A binder for this site has to cover exposed methionine, leucine and valine side chains, satisfy bare backbone hydrogen-bonding groups, and live with the glutamates and arginines around them. The target is an aminotransferase class I/II-fold, pyridoxal phosphate-dependent enzyme from Bradyrhizobium.

Target sequence: MLTGDQSFVGETVATYRARRDRTLARINAIPGLSCRPPDGAFYLYVNCAGLIGRMTLAGTRLESDSDVVMHLLEAAGVAVVQGTAYGLSPFFRASIATSQSALDEGTDRIARAVAELR

Starting 71-residue minibinder: QSLEEALKEVDFFVIIEYDDGSSSSFSSLSRDELAEILEKAREEHKKNPGEDSQEVIVNVRGRSFRVILVQ

Co-folded model of the target and the binder:
Amino acid sequence: MLTGDQSFVGETVATYRARRDRTLARINAIPGLSCRPPDGAFYLYVNCAGLIGRMTLAGTRLESDSDVVMHLLEAAGVAVVQGTAYGLSPFFRASIATSQSALDEGTDRIARAVAELR
Amino acid sequence: QSLEEALKEVDFFVIIEYDDGSSSSFSSLSRDELAEILEKAREEHKKNPGEDSQEVIVNVRGRSFRVILVQ
Repeated sequence: MLTGDQSFVGETVATYRARRDRTLARINAIPGLSCRPPDGAFYLYVNCAGLIGRMTLAGTRLESDSDVVMHLLEAAGVAVVQGTAYGLSPFFRASIATSQSALDEGTDRIARAVAELR
Repeated sequence: QSLEEALKEVDFFVIIEYDDGSSSSFSSLSRDELAEILEKAREEHKKNPGEDSQEVIVNVRGRSFRVILVQ
């Protein structure tokens, strides 16, 4: 049931929750990545341990979350923050403070970059 | 600064597309080109510091890129 100020707050929270839940589900569907529901931050902390040891098409082995982040940037044009930069390895951090269309495009690109790995 | 150093300073999710709609050609970009794209996109973001997310068009070495910048 909607009421004045309460309806505005409820709609905003539902929008953030839907954005988070959809993006989380899309990340968890990518083989080699996993992500726990965040504790209310505007970030997803994605576990990329499943990609460590895999090879790019050029024959470069991914040996750290920094290597994973560089692969995502070079192969898919998506910049995220390597876990080494904030003391949590092997993870990367992705902001969800943007539109659903941008998040969908970003996650589609990440999925393609991961699918290239051997 | 190097691309890796630039990424350490980044708290945003960036999507880089070619202006012509091609999403499959990122493998043709050098690290220097990527660093320049990010630098120009960050400069454009500073012009509107109150926005959480911006979409900017930047030109690097004769090519146009669409960048979604998140702070």

The structures and binding outcomes here are all computed predictions, with no affinity measurements behind them. Target residues are always labelled as such, and all others belong to the binder. The starting design is the current lead until a variant beats it.

## Trial 1: positions 11, 15 and 17

The D11→Y, I15→D, E17→D variant is predicted to engage the target less strongly than the current lead. Loop residue 11, previously only grazing the surface, now packs against target V78, V80 and S95. On the first strand, however, position 15 gives up its packing on target A102, E105, G106 and R109, and position 17 loses its salt bridge to target R109. The pose shifts, and the short aspartates plausibly cost more than the tyrosine adds.

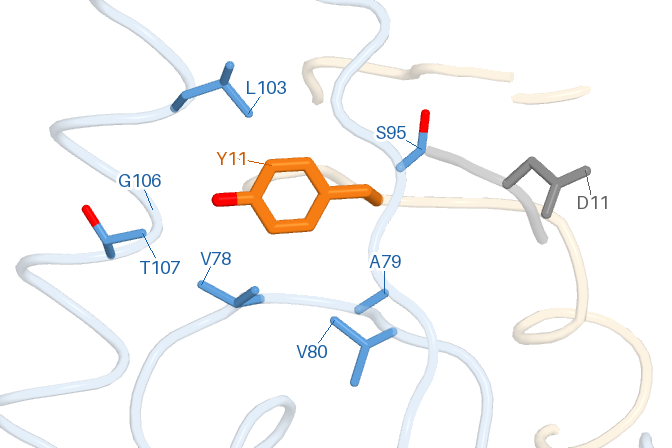
D11→Y near target V78, V80 and S95, with the old binder laid onto the new pose (old side chain gray, new orange, target blue). These views use one predicted model apiece and draw its polar contacts as dashes; the discussion ignores those that don't recur across predictions.

## Trial 2: position 12

Swap in F12→L and the modelled binder ends up binding much like the current lead. Both side chains only brush target A79 from this loop, so the ring seems dispensable. The lead is unchanged.

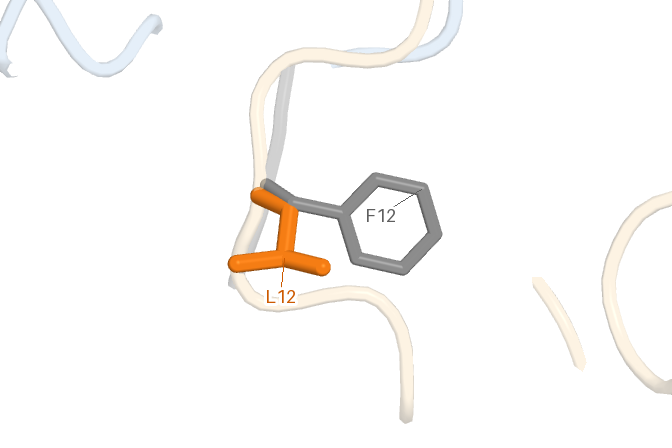
F12→L, with no target residue close enough to draw.

## Trial 3: positions 8 and 14

If you make K8→A and V14→A, predicted binding goes up, and both are carried forward. Position 8, on the first helix, stays marginal near target Q82. Strand residue 14 loses its packing on target A79 but keeps their backbone hydrogen bond. Smaller side chains may let the binder settle closer: L7 now packs on target A79, and E4 and F26 gain backbone hydrogen bonds to target Q82 and E74, respectively.

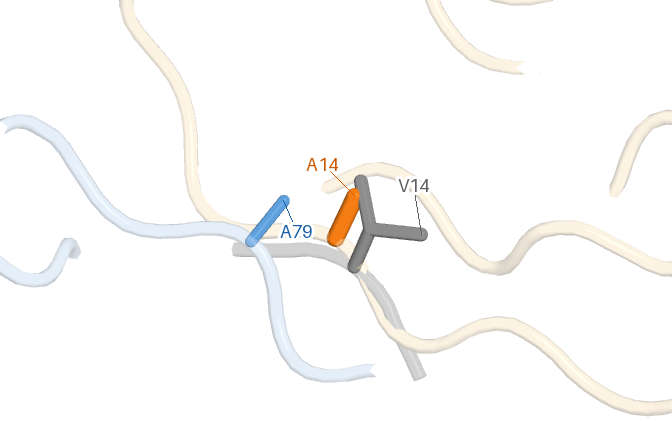
V14→A beside target A79.

## Trial 4: positions 26 and 34

F26→M with L34→H is likely a setback for predicted binding. Loop residue F26 packs on target E74, A76 and G77 and hydrogen-bonds to the first through its backbone, whereas the flexible methionine holds no steady contact. H34, on the second helix, keeps leucine's contact with target L73 and adds target E74. The loop's lost grip is a plausible cause, though not an isolated one.

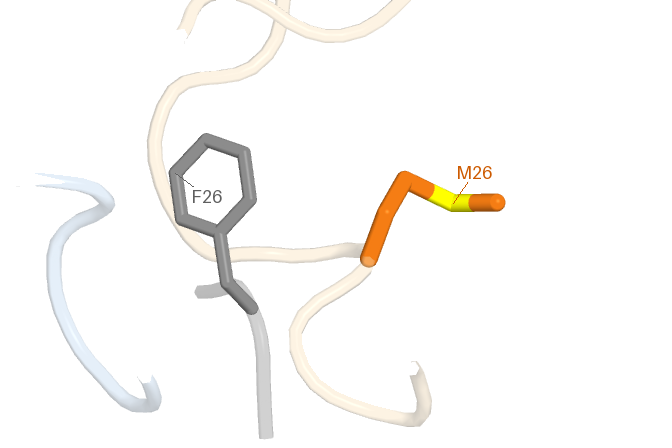
F26→M, with the old binder laid onto the new pose and no target residue close enough to draw.

## Trial 5: position 52

In silico, D52→P should raise affinity for the target, and it joins the current lead. The aspartate only skims target A97 and the proline makes no lasting contact, so contacts do not explain the gain. Proline may stiffen this loop just before S53, which hydrogen-bonds to target T98.

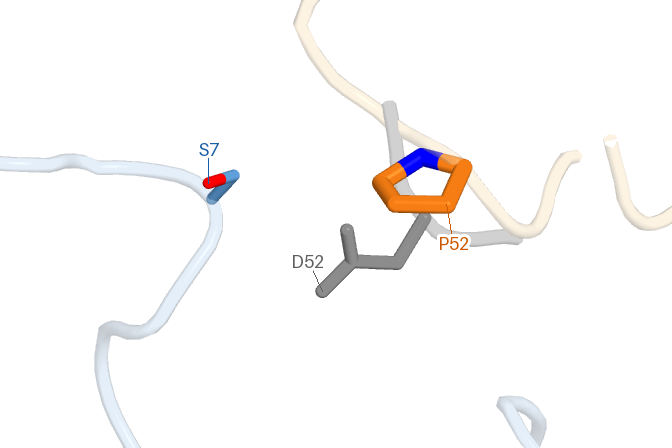
D52→P with target S7.

## Trial 6: positions 13, 26 and 58

The F13→M, F26→I, V58→L variant is predicted to engage the target far more strongly and becomes the current lead. On the first strand, M13 keeps phenylalanine's contacts with target V80 and S95 and trades target V78 for target A94, perhaps because a flexible chain fits better there. I26 still packs on target A76 and G77 but lets go of target E74. Second-strand position 58 has no steady target contact either way. No single mutation can take the credit.

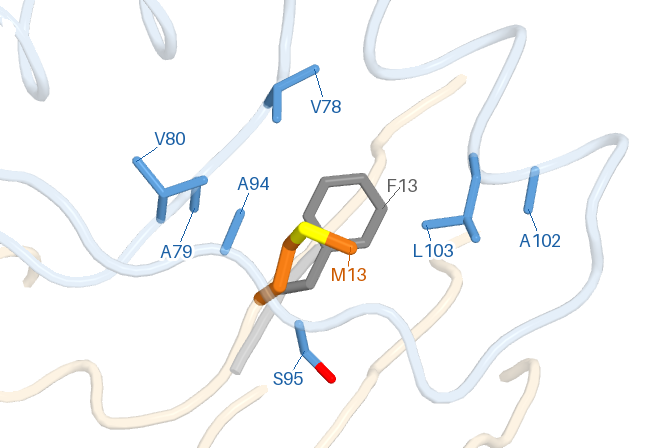
F13→M among target V78, V80, A94 and S95.

## Trial 7: positions 8 and 15

Swap in A8→Y and I15→K and the modelled binder ends up far weaker. Y8, like alanine, merely grazes target Q82. Strand residue 15 leaves target A102 to lie against target E105 and R109, exchanging a nonpolar contact for a probably repulsive approach between lysine and arginine.

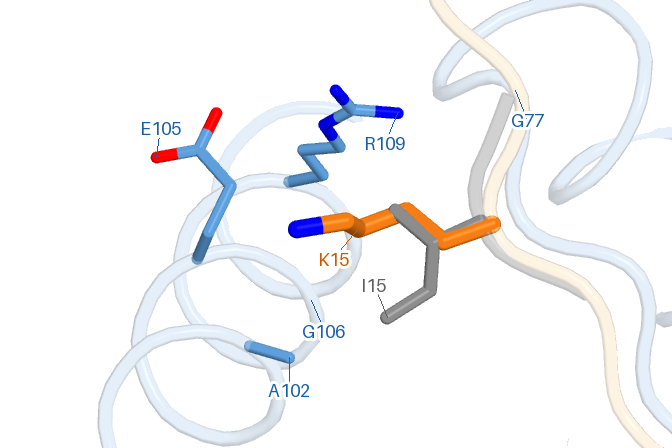
I15→K near target A102, E105 and R109.

## Trial 8: positions 4, 10 and 46

If you make E4→R, V10→L and K46→E, predicted binding stays about level, so none is kept. R4, on the first helix, preserves the packing on target M70 and adds a salt bridge to target D67. Loop residue 10 goes from brushing target V81 to packing on target A79, while I26 loses target A76. Second-helix position 46 stays off the interface. Gains and losses may cancel.

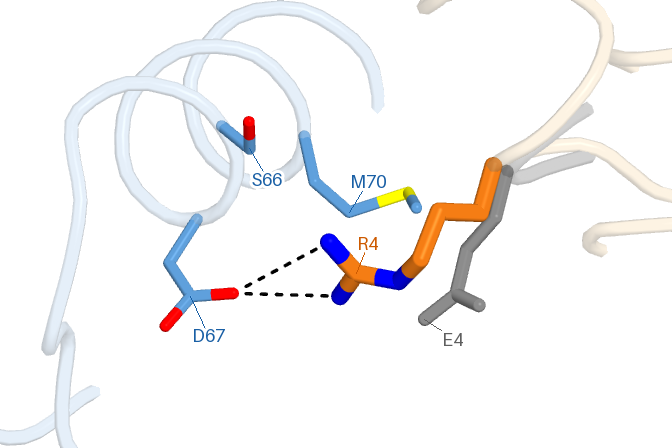
E4→R near target S66, D67 and M70.

## Trial 9: position 15

I15→K alone is likely a setback for predicted affinity. The lysine retains target A102 this time, but again brings its positive charge near target R109, and I26 slips off target A76 and G77. An uncharged, nonpolar side chain seems to suit position 15 better. The larger drop in trial 7 suggests that Y8 adds a cost of its own.

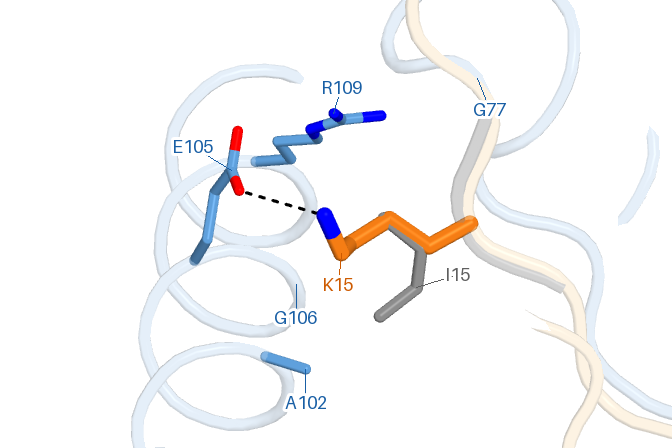
I15→K with target A102, E105, G106 and R109.

## Trial 10: positions 4, 18 and 66

In silico, E4→R, Y18→P and R66→K together should not appreciably alter affinity, and the current lead stands. R4 again pairs with target D67 while packing on target M70. Strand positions 18 and 66 make no steady target contact before or after. The salt bridge may be too exposed to water to contribute much.

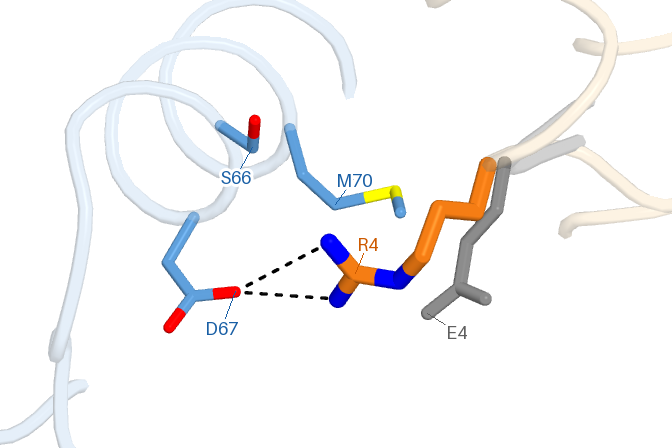
E4→R beside target D67 and M70.

## Trial 11: positions 4 and 27

The E4→R, S27→R variant is predicted to engage the target about as strongly as the current lead and is set aside. R4 repeats its bridge to target D67. In the loop, S27 only skims target E74 and A75, whereas arginine packs on target A75 and reaches target E116. These charge pairs may only just repay the cost of shedding water and ordering long side chains.

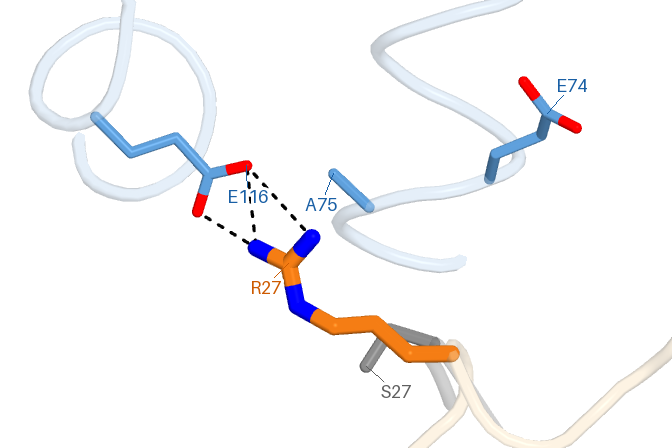
S27→R near target E74, A75 and E116.

## Trial 12: position 10

Swap in V10→L alone and the modelled binder ends up weaker. As in trial 8, leucine replaces a faint contact with target V81 by packing on target A79, and I26 loses target A76. The extra bulk may nudge the binder out of place, a cost that the other mutations in trial 8 perhaps offset.

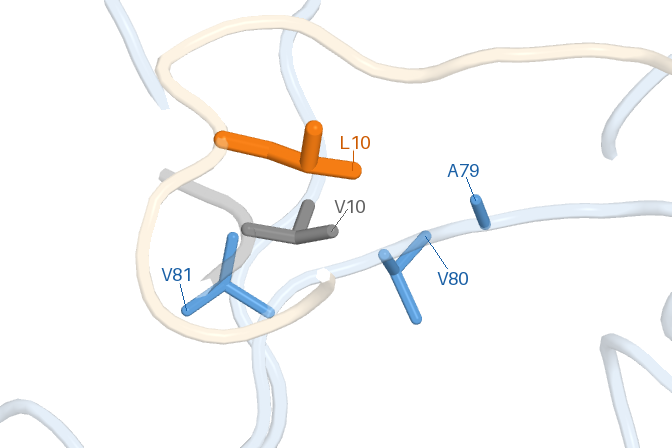
V10→L near target A79, V80 and V81.

## Trial 13: position 1

If you make Q1→P, predicted binding stays essentially put, as does the current lead. Neither residue holds a contact with the target from the binder's N-terminus.

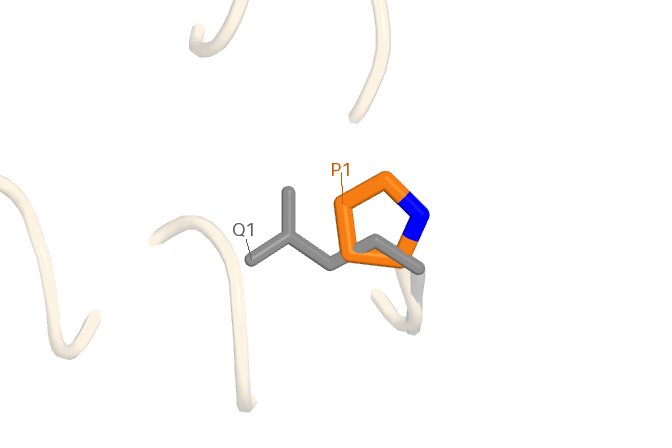
Q1→P, with no target residue near enough to show.

## Trial 14: positions 4, 31 and 70

Combining E4→Y, R31→K and V70→N is likely a large setback for predicted binding. Y4 keeps target M70 and adds target S66 and Q82, while second-helix K31 preserves arginine's salt bridge to target E74. On the third strand, V70 packs on target S95, A97 and T98; asparagine hydrogen-bonds to the serine but loses the alanine. M13 also loses target A94 and S95, and D11 its hydrogen bond to target R93. A polar amide may unsettle this packed patch, although the three mutations are not separated.

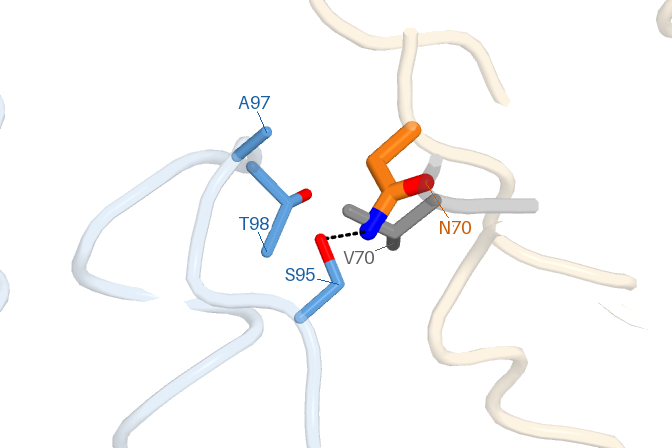
V70→N against target S95, A97 and T98.

## Trial 15: positions 17 and 27

In silico, E17→T with S27→R should leave affinity about where it is, and neither is adopted. Strand residue 17 goes from grazing target R109 to hydrogen-bonding with it, and R27 again meets target A75 and E116. These added polar contacts probably do little more than replace bonds to water.

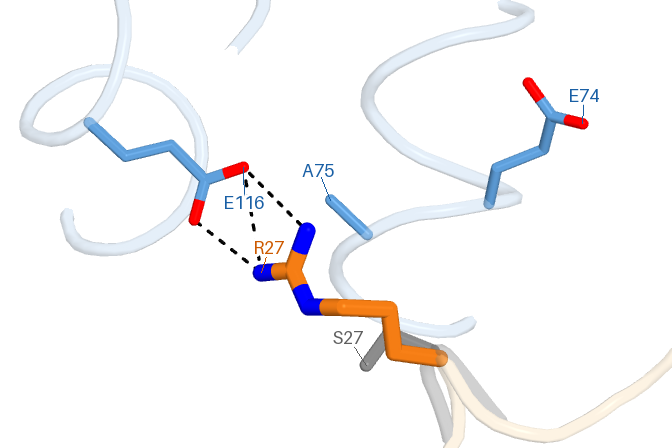
S27→R with target E74, A75 and E116.

## Trial 16: positions 8 and 17

The A8→K, E17→T variant is predicted to engage the target about as strongly as the current lead, which stays. T17 repeats its hydrogen bond to target R109, and K8, like alanine, only brushes target Q82. That lysine can return without evident cost hints that V14→A matters more in trial 3.

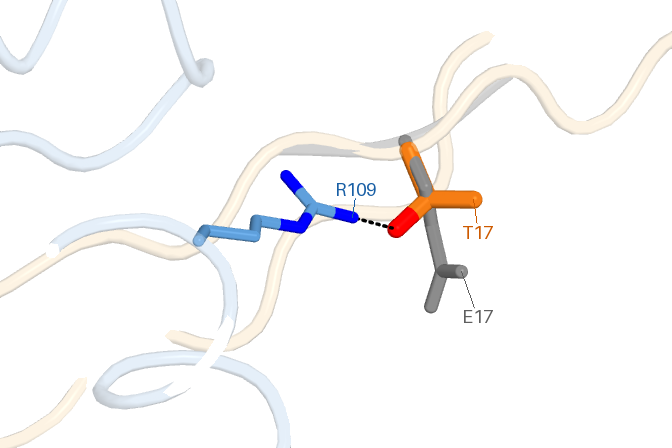
E17→T beside target R109.

## Trial 17: positions 34 and 71

Swap in L34→K and Q71→H and the modelled binder ends up weaker. K34 gains a salt bridge to target E74 but gives up leucine's packing on target L73. At the C-terminus, H71 loses the backbone hydrogen bond between Q71 and target Y43. Either loss could outweigh the new charge pair.

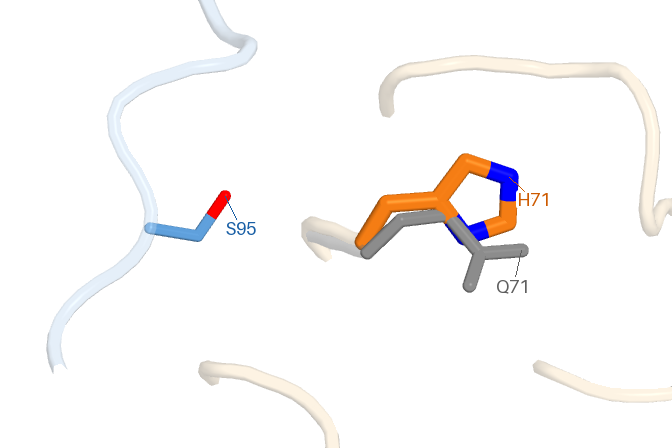
Q71→H near target S95.

## What this target wants

The best design comes from trial 6. It carries K8→A, F13→M, V14→A, F26→I, D52→P and V58→L, and is predicted to bind far better than the start.

Final sequence: QSLEEALAEVDFMAIIEYDDGSSSSISSLSRDELAEILEKAREEHKKNPGEPSQEVILNVRGRSFRVILVQ

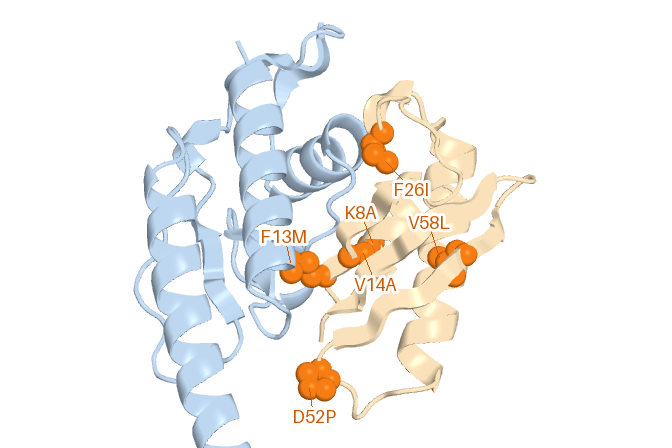
The final complex, with the target pale blue, the binder pale orange and side chains changed from the start as orange spheres.

The predictions favor nonpolar packing around a backbone-paired strand. L3, L7, L34 and L38 cover the target helix bearing M70 and L73, with R31 bridging to target E74. A14 and I16 pair through their backbones with target A79 and G77, and a small side chain suffices at 14. Nonpolar residues suit position 13 (methionine on target V80, A94 and S95), 15 (isoleucine on target A102), 26 (isoleucine on target A76 and G77) and 70 (valine on target S95, A97 and T98). D11, S53 and Q71 supply hydrogen bonds to target R93, T98 and Y43, and proline is favored at 52.

The predictions argue against charge at 15 and leucine at 10. Less certainly, because these come only in combinations, they disfavor tyrosine at 8, methionine at 26 and polar residues at 34 or 70. Extra salt bridges from positions 4 and 27, or a hydrogen bond from 17, bring no clear predicted gain.